This site, on an RNA-binding protein from Halobacteriales, poses a problem of mixed chemistry. It is rich in acidic side chains, but basic groups, small hydrophobic patches and exposed backbone lie among them, and a polar group buried without a partner is costly. Every structure and binding effect described here is computed, not measured.

Target, possibly a single domain of the protein: MSDDDAREGRFLVTHADEESAVLKDVDRGQVHTLADNPGVEAGDILEGAVEPEPPMEVTYALVEVETRRHPTVEESPEPPTAQEREVAADQPEGEVTRTERAGTGELHVLTVPEGETEAAVADVLEDEATLARAARLGIERVEVRSEPGVVSVRYLP

Starting binder, with 64 residues: MTRKEILKAEKLIDRTILFQRMSRLLHKFEDSKNYKVYRKLKEIRKEMYKDVIKVFEEFKELMQ

This is the structural model for those sequences.
Amino acid sequence: MSDDDAREGRFLVTHADEESAVLKDVDRGQVHTLADNPGVEAGDILEGAVEPEPPMEVTYALVEVETRRHPTVEESPEPPTAQEREVAADQPEGEVTRTERAGTGELHVLTVPEGETEAAVADVLEDEATLARAARLGIERVEVRSEPGVVSVRYLP
Amino acid sequence: MTRKEILKAEKLIDRTILFQRMSRLLHKFEDSKNYKVYRKLKEIRKEMYKDVIKVFEEFKELMQ
């Protein structure tokens, strides 16, 4: 296998156990199943390279790691801001409004049935897409706020 | 390689490719306004992951 098969990228470790791992290329959306775990943990963000393994070339090896980071995703006791509540009031239930922050980061306002609020918060906290977006945005912190029917996901430097 | 080993390898390849394709689809839906559709796609992908892992472990045992 030639050096041309290496795939450089920014990868989120989405799954890891003692024998295998899965990396998501956060920019391209492709996943790479690793046949062995080279010492990574779910939630790690890696800048590096992967290479397909012969002969089947459906699994990959992690061949370079230049950086390793682990952004935080945490629930906050603070409620959504007044502006976020106004966004929530103006959008259909079950939708997400996404806005850019000045400088760096994003704010997402999700509306759900009031009885589904805690489940939606849990979904955001566990969702690999949350960390994948943090990686793409170049931020280290995600804060989740909520009140009945409203979830605010705050991607912050 | 035996016929049984070849068939298991082919199953592993098929399931891995399906998981990869579903993962790319889910990635495209990360910007969707429709949270309910996105959640449903996540559940489907979760089941595909379990299937890939199961087949991978079976293949590794067979090849030992």

The binder meets the site with two helices and their connecting loop. Each mutant is compared with the parent, the best design up to that point. Residues belong to the binder unless marked as the target's.

## Mutant 1

Were the binder to take on Q to N at position 20 and Y to Q at 49, the predicted result would be a large improvement in binding. On helix 1, the shorter N20 still touches target V31, adds a hydrogen bond to its backbone and meets target Q30. On helix 2, Q49 trades the aromatic contact with target H15 for a hydrogen bond to target T14, staying against target V22. Both amides plausibly suit these partly polar surfaces, though neither is tested alone. This mutant becomes the parent.

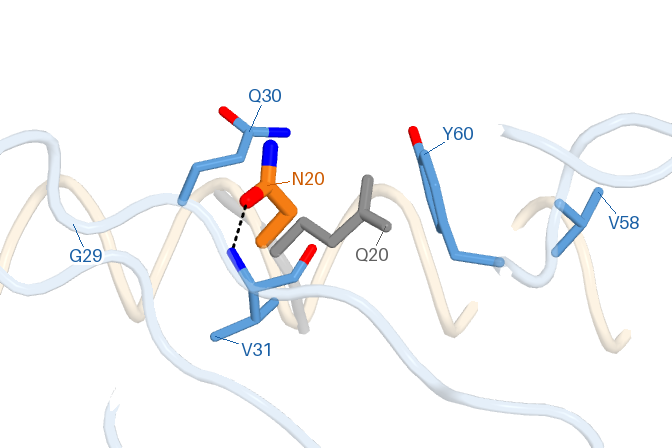
Q to N at position 20 near target Q30 and V31, with the old side chain gray, the new one orange and target residues blue. In every panel, a dashed line is a polar contact in that particular model; the discussion ignores those that don't recur across predictions.

## Mutant 2

I to E at position 13 with I to M at 53 weakens predicted binding. E13 still meets target V58, but sets a charge against a hydrophobic side chain. M53 keeps target V22 and loses target H15, while neighboring T16, F19 and S23 lose contacts with target valines. Poorer nonpolar packing may be responsible, and the parent stays.

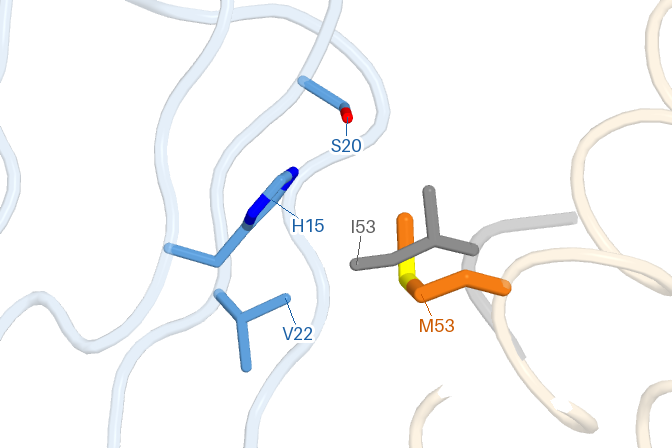
I to M at position 53 near target H15, S20 and V22.

## Mutant 3

The form with K to Y at position 36 and E to H at 57 is predicted to grip the target more tightly. K36 only grazed target G94, whereas Y36 rests against it and hydrogen-bonds to target E116. E57 sat near the like charges of target D17 and E19; H57 instead hydrogen-bonds to target D17 and S20. Better packing and relief of repulsion could both contribute. Both swaps are carried forward.

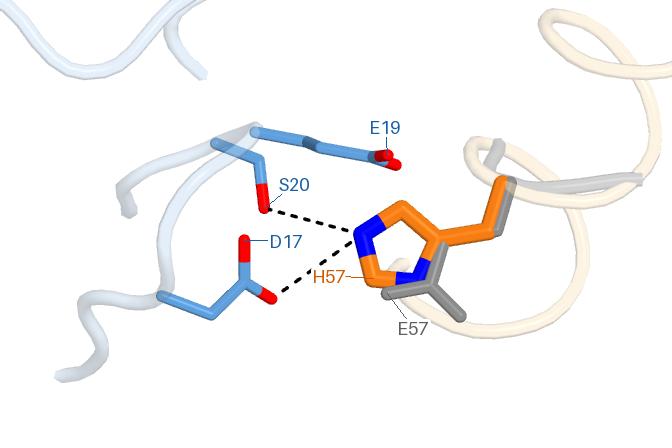
E to H at position 57 near target D17, E19 and S20.

## Mutant 4

Our model suggests that E to R at position 30, Y to F at 35, K to R at 42 and Q to V at 49 together hinder recognition of the target. R30 forfeits salt bridges to target K24 and R136 and brings positive charge near the latter. F35 gains nonpolar contacts but lacks the hydroxyl that bonded to target D123, and V49 loses steady contact. R42 adds a salt bridge to target E126, which apparently does not offset the losses. The parent is retained.

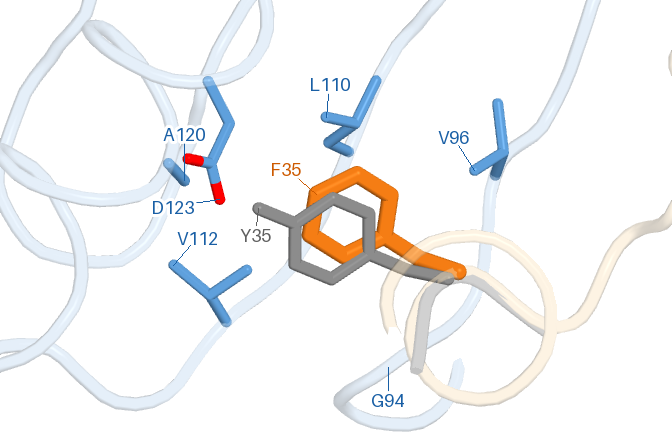
Y to F at position 35 near target L110, V112 and D123.

## Mutant 5

In the prediction, E to K at position 30 and S to A at 32 render the binder about as sticky toward the target as before. K30 gives up the salt bridges of E30 but keeps its backbone hydrogen bond to target R133 and lies against target R136. In the loop, A32 bonds to target R98 through its backbone, as serine did. The contacts do not explain why the charge reversal costs so little. Neither swap is kept.

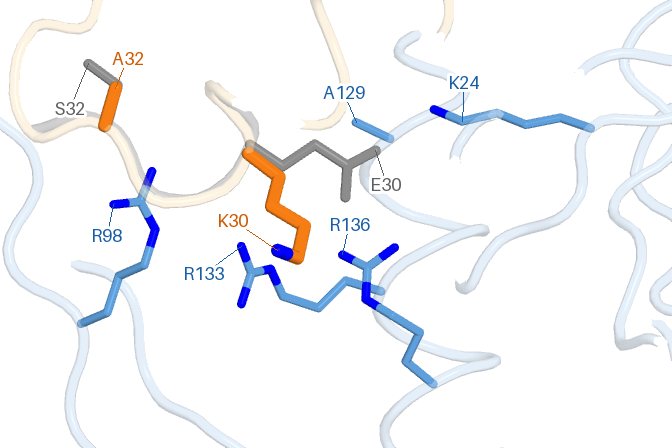
E to K at position 30 and S to A at 32 near target K24, R98, R133 and R136.

## Mutant 6

Were the binder to adopt D to A at position 14, R to A at 21, R to L at 24 and F to L at 56, the computed result would be improved binding. Positions 14 and 21 make no steady target contact before or after, though alanine generally favors helices. L24 adds target G29 to the existing contact with target Q30. The smaller L56 keeps target A35 but leaves target S20 and T59. Elsewhere, K46 gains a salt bridge to target E126. No single swap can be credited, and all four enter the parent.

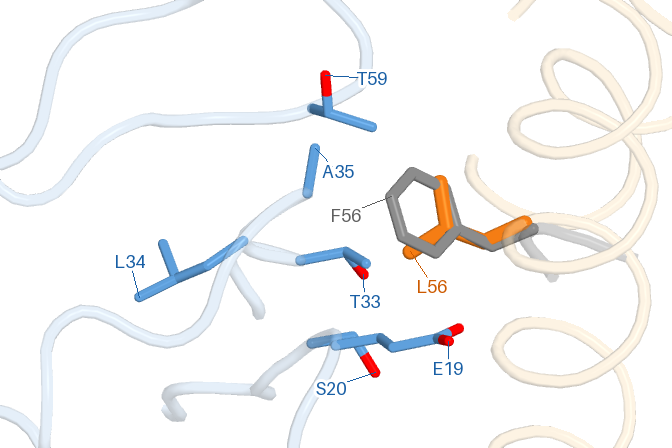
F to L at position 56 near target S20, A35 and T59.

## Mutant 7

S to A at position 32 with K to L at 42 leaves predicted binding essentially as is. A32 again preserves the backbone bond to target R98. L42 replaces salt bridges to target D123 and D127 with packing against target D127 and E128. R39 now pairs with target D123, perhaps compensating. The parent stands.

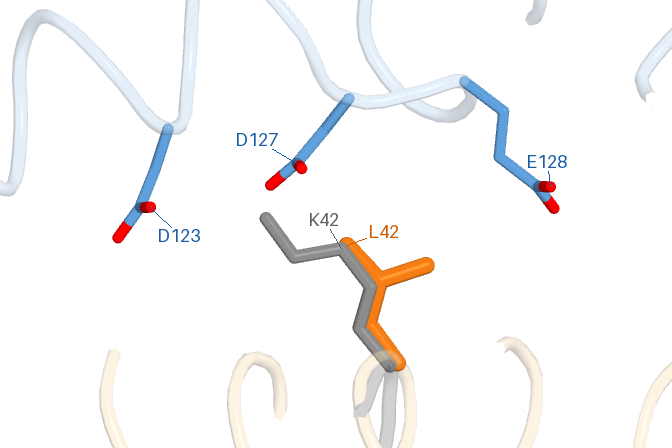
K to L at position 42 near target D123, D127 and E128.

## Mutant 8

The form carrying I to Y at position 17 and I to V at 53 is expected to grip about as tightly as the parent. Neither residue at 17 steadily touches the target. V53, shorter by a carbon, keeps target H15 and loses target V22, so a little lost bulk seems tolerable here. The swaps are not adopted.

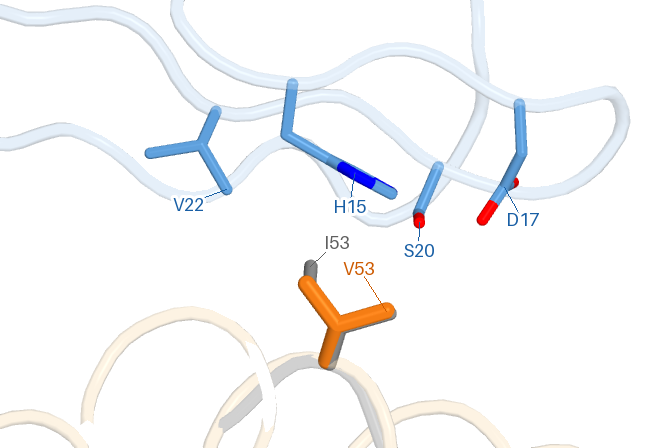
I to V at position 53 near target H15 and V22.

## Mutant 9

Our model suggests that K to H at position 33 and R to K at 45 have little effect on recognition. H33 loses the salt bridge to target E95, but retains the backbone pairing with target V96 and adds a hydrogen bond to that backbone. K45 preserves the salt bridge to target E128, although it approaches the like charge of target K24. The retained interactions may suffice, and the parent is unchanged.

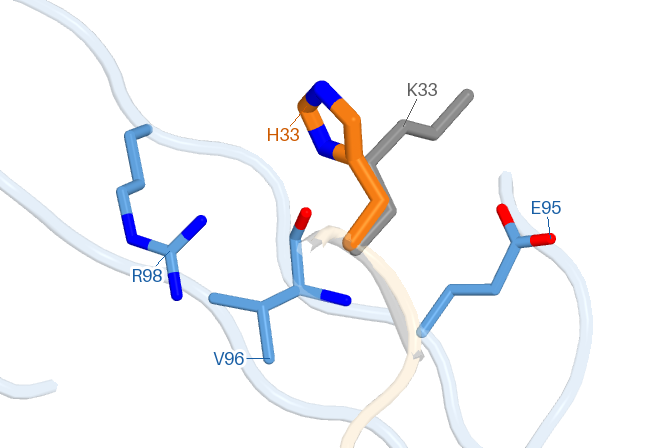
K to H at position 33 near target E95, V96 and R98.

## Mutant 10

As modelled, Y to K at position 36 and L to D at 56 render the binder less sticky toward the target. Restoring K36 removes the hydrogen bond to target E116 and most of the contact with target G94. D56 leaves target A35 and only brushes target S20, placing a carboxylate where a hydrophobic group sat. Either change could account for the decline, and both are discarded.

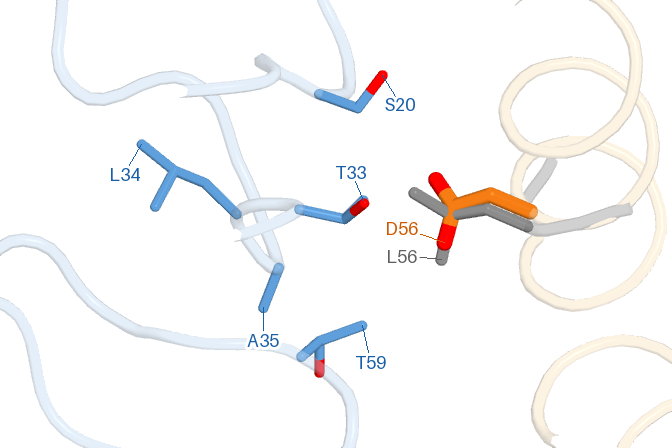
L to D at position 56 near target S20 and A35.

## Mutant 11

With N to Q at position 20 and K to D at 46, the predicted result would be little change in binding. Q20 still touches target V31 but loses the bond to its backbone. D46 abandons the salt bridge to target E126 and lies near the like charge of target E128. The contacts do not explain this tolerance, which cautions against crediting N20 for the gain in mutant 1. The parent remains.

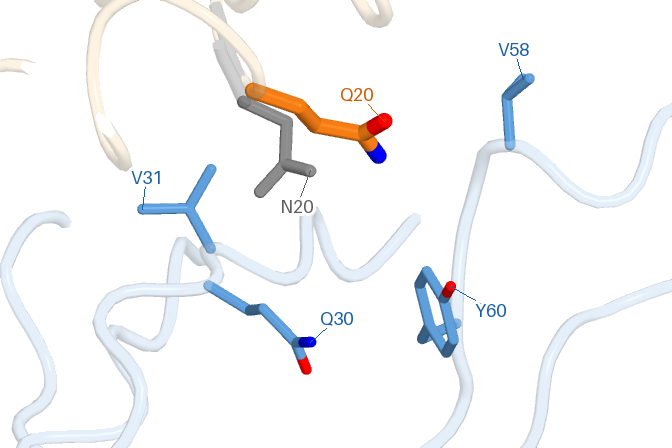
N to Q at position 20 near target Q30 and V31.

## Mutant 12

N to H at position 20 with K to N at 42 leaves computed binding much as it is. H20 reproduces the asparagine's contacts with target Q30 and V31, including the hydrogen bond. N42 exchanges the lysine's salt bridges for a hydrogen bond to target D127, again suggesting that charge is optional at 42. Neither swap is carried forward.

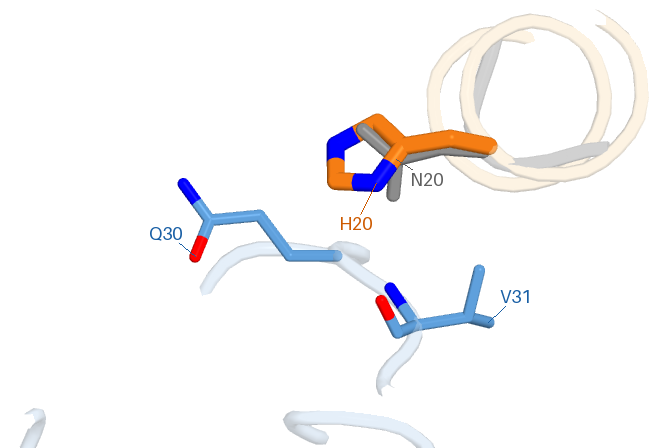
N to H at position 20 near target Q30 and V31.

## Mutant 13

The form with F to W at position 19 and K to L at 46 is predicted to grip less tightly. W19 touches target V22 and V31, as phenylalanine did, while L46 loses target E126 and finds no steady partner. Q49 also loses contacts with target T14 and H15. Since mutant 11 tolerates losing the K46 salt bridge, the bulkier ring may be disturbing its neighbors, but this is not isolated. The parent is kept.

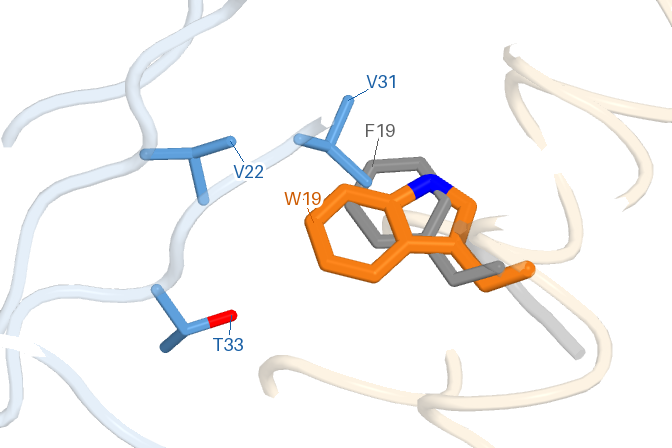
F to W at position 19 near target V22, V31 and T33.

## Mutant 14

Our model suggests that L to R at position 12, E to Q at 30, R to Q at 39 and K to T at 60 together greatly hinder recognition. R12 gains contact with target T59, and Q39 a hydrogen bond to target D123. Q30 replaces its salt bridges with a hydrogen bond to target R136. T60 cannot reach what K60 held: the backbone of target E19 and A35, and the carboxylate of target D36. Because mutant 5 tolerates losing E30, position 60 is a plausible but unproven cause. All four swaps are dropped.

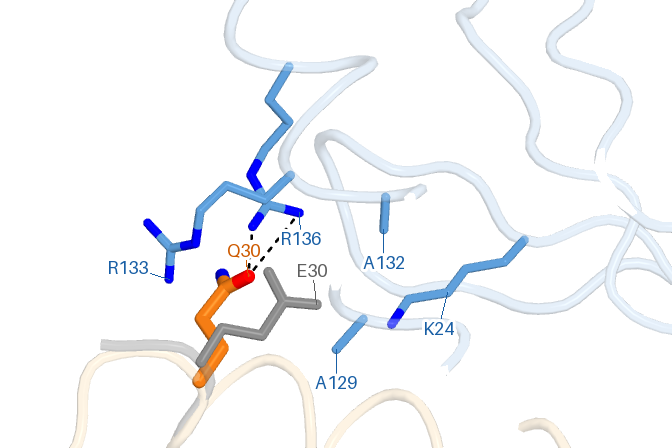
E to Q at position 30 near target K24, R133 and R136.

## Mutant 15

In the prediction, K to R at both positions 33 and 42 renders the binder neither clearly more nor less sticky. R33 keeps the lysine's contacts and adds a hydrogen bond to target T97. R42 keeps the salt bridges and also bonds to the backbone of target D123. Such extra bonds may gain little over bonds to water, and the parent stays.

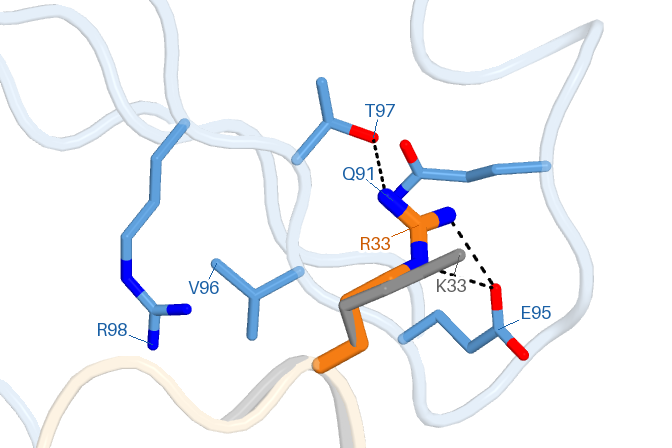
K to R at position 33 near target E95, V96 and T97.

## Mutant 16

Were the binder to take on D to K at position 31, Y to N at 35, Y to F at 36 and R to L at 39, the predicted result would be weaker binding. None of the new residues holds a steady target contact. D31's salt bridge to target R133 disappears, as do the packing and hydrogen bonds of both tyrosines; R39 had only grazed target D123. E30 and S32 also lose their backbone bonds, suggesting that the whole loop region disengages. The parent is retained.

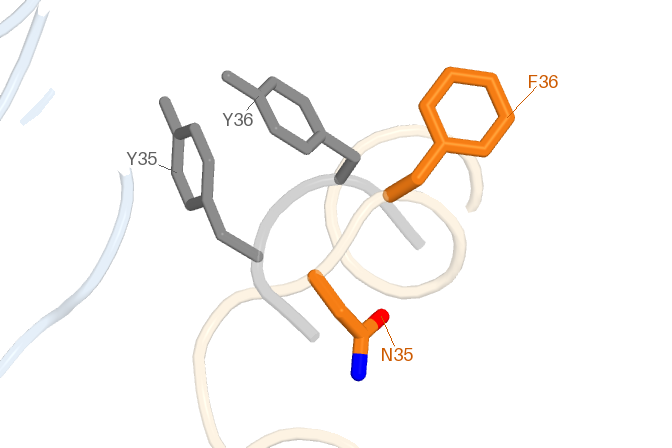
Y to N at position 35 and Y to F at 36, with the old binder overlaid on the new pose.

## What the target favors

The best design is mutant 6, which includes the swaps of mutants 1 and 3. It is predicted to bind far better than the starting binder, with a confidently modelled interface.

Final sequence: MTRKEILKAEKLIARTILFNAMSLLLHKFEDSKNYYVYRKLKEIRKEMQKDVIKVLHEFKELMQ

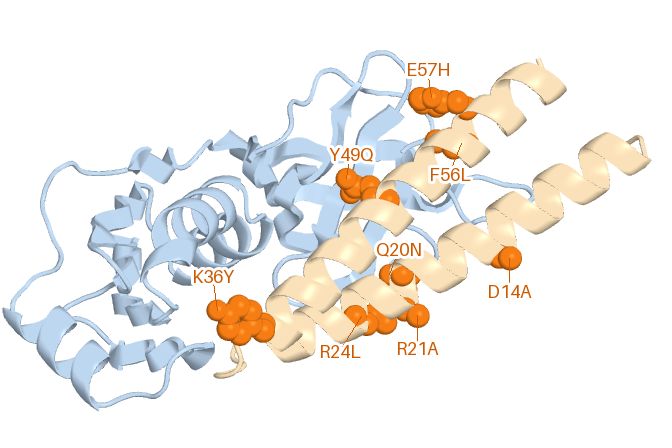
The final complex, with the target pale blue, the binder pale orange and side chains that differ from the start as orange spheres.

The predictions favor hydrophobic side chains at 13, 19, 53 and 56, against target V58, V31, V22 and A35, and leucine at 24 beside target G29. Around the loop, they favor backbone bonding to target V96, R98 and R133, with D31 facing target R133. Tyrosines at 35 and 36 combine packing with hydrogen bonds to target D123 and E116. Along helix 2, the favored set has glutamine at 49 for target T14, histidine at 57 beside the target's acidic D17 and E19, and a long, basic side chain at 60 for target D36.

Positions 20, 32, 33 and 42 accept varied side chains, and several salt bridges appear individually dispensable. The predictions argue against acids at 13, 56 or 57, extra bulk at 19, shortening K60 and removing the tyrosine hydroxyls, although each of these inferences rests on swaps made in combination.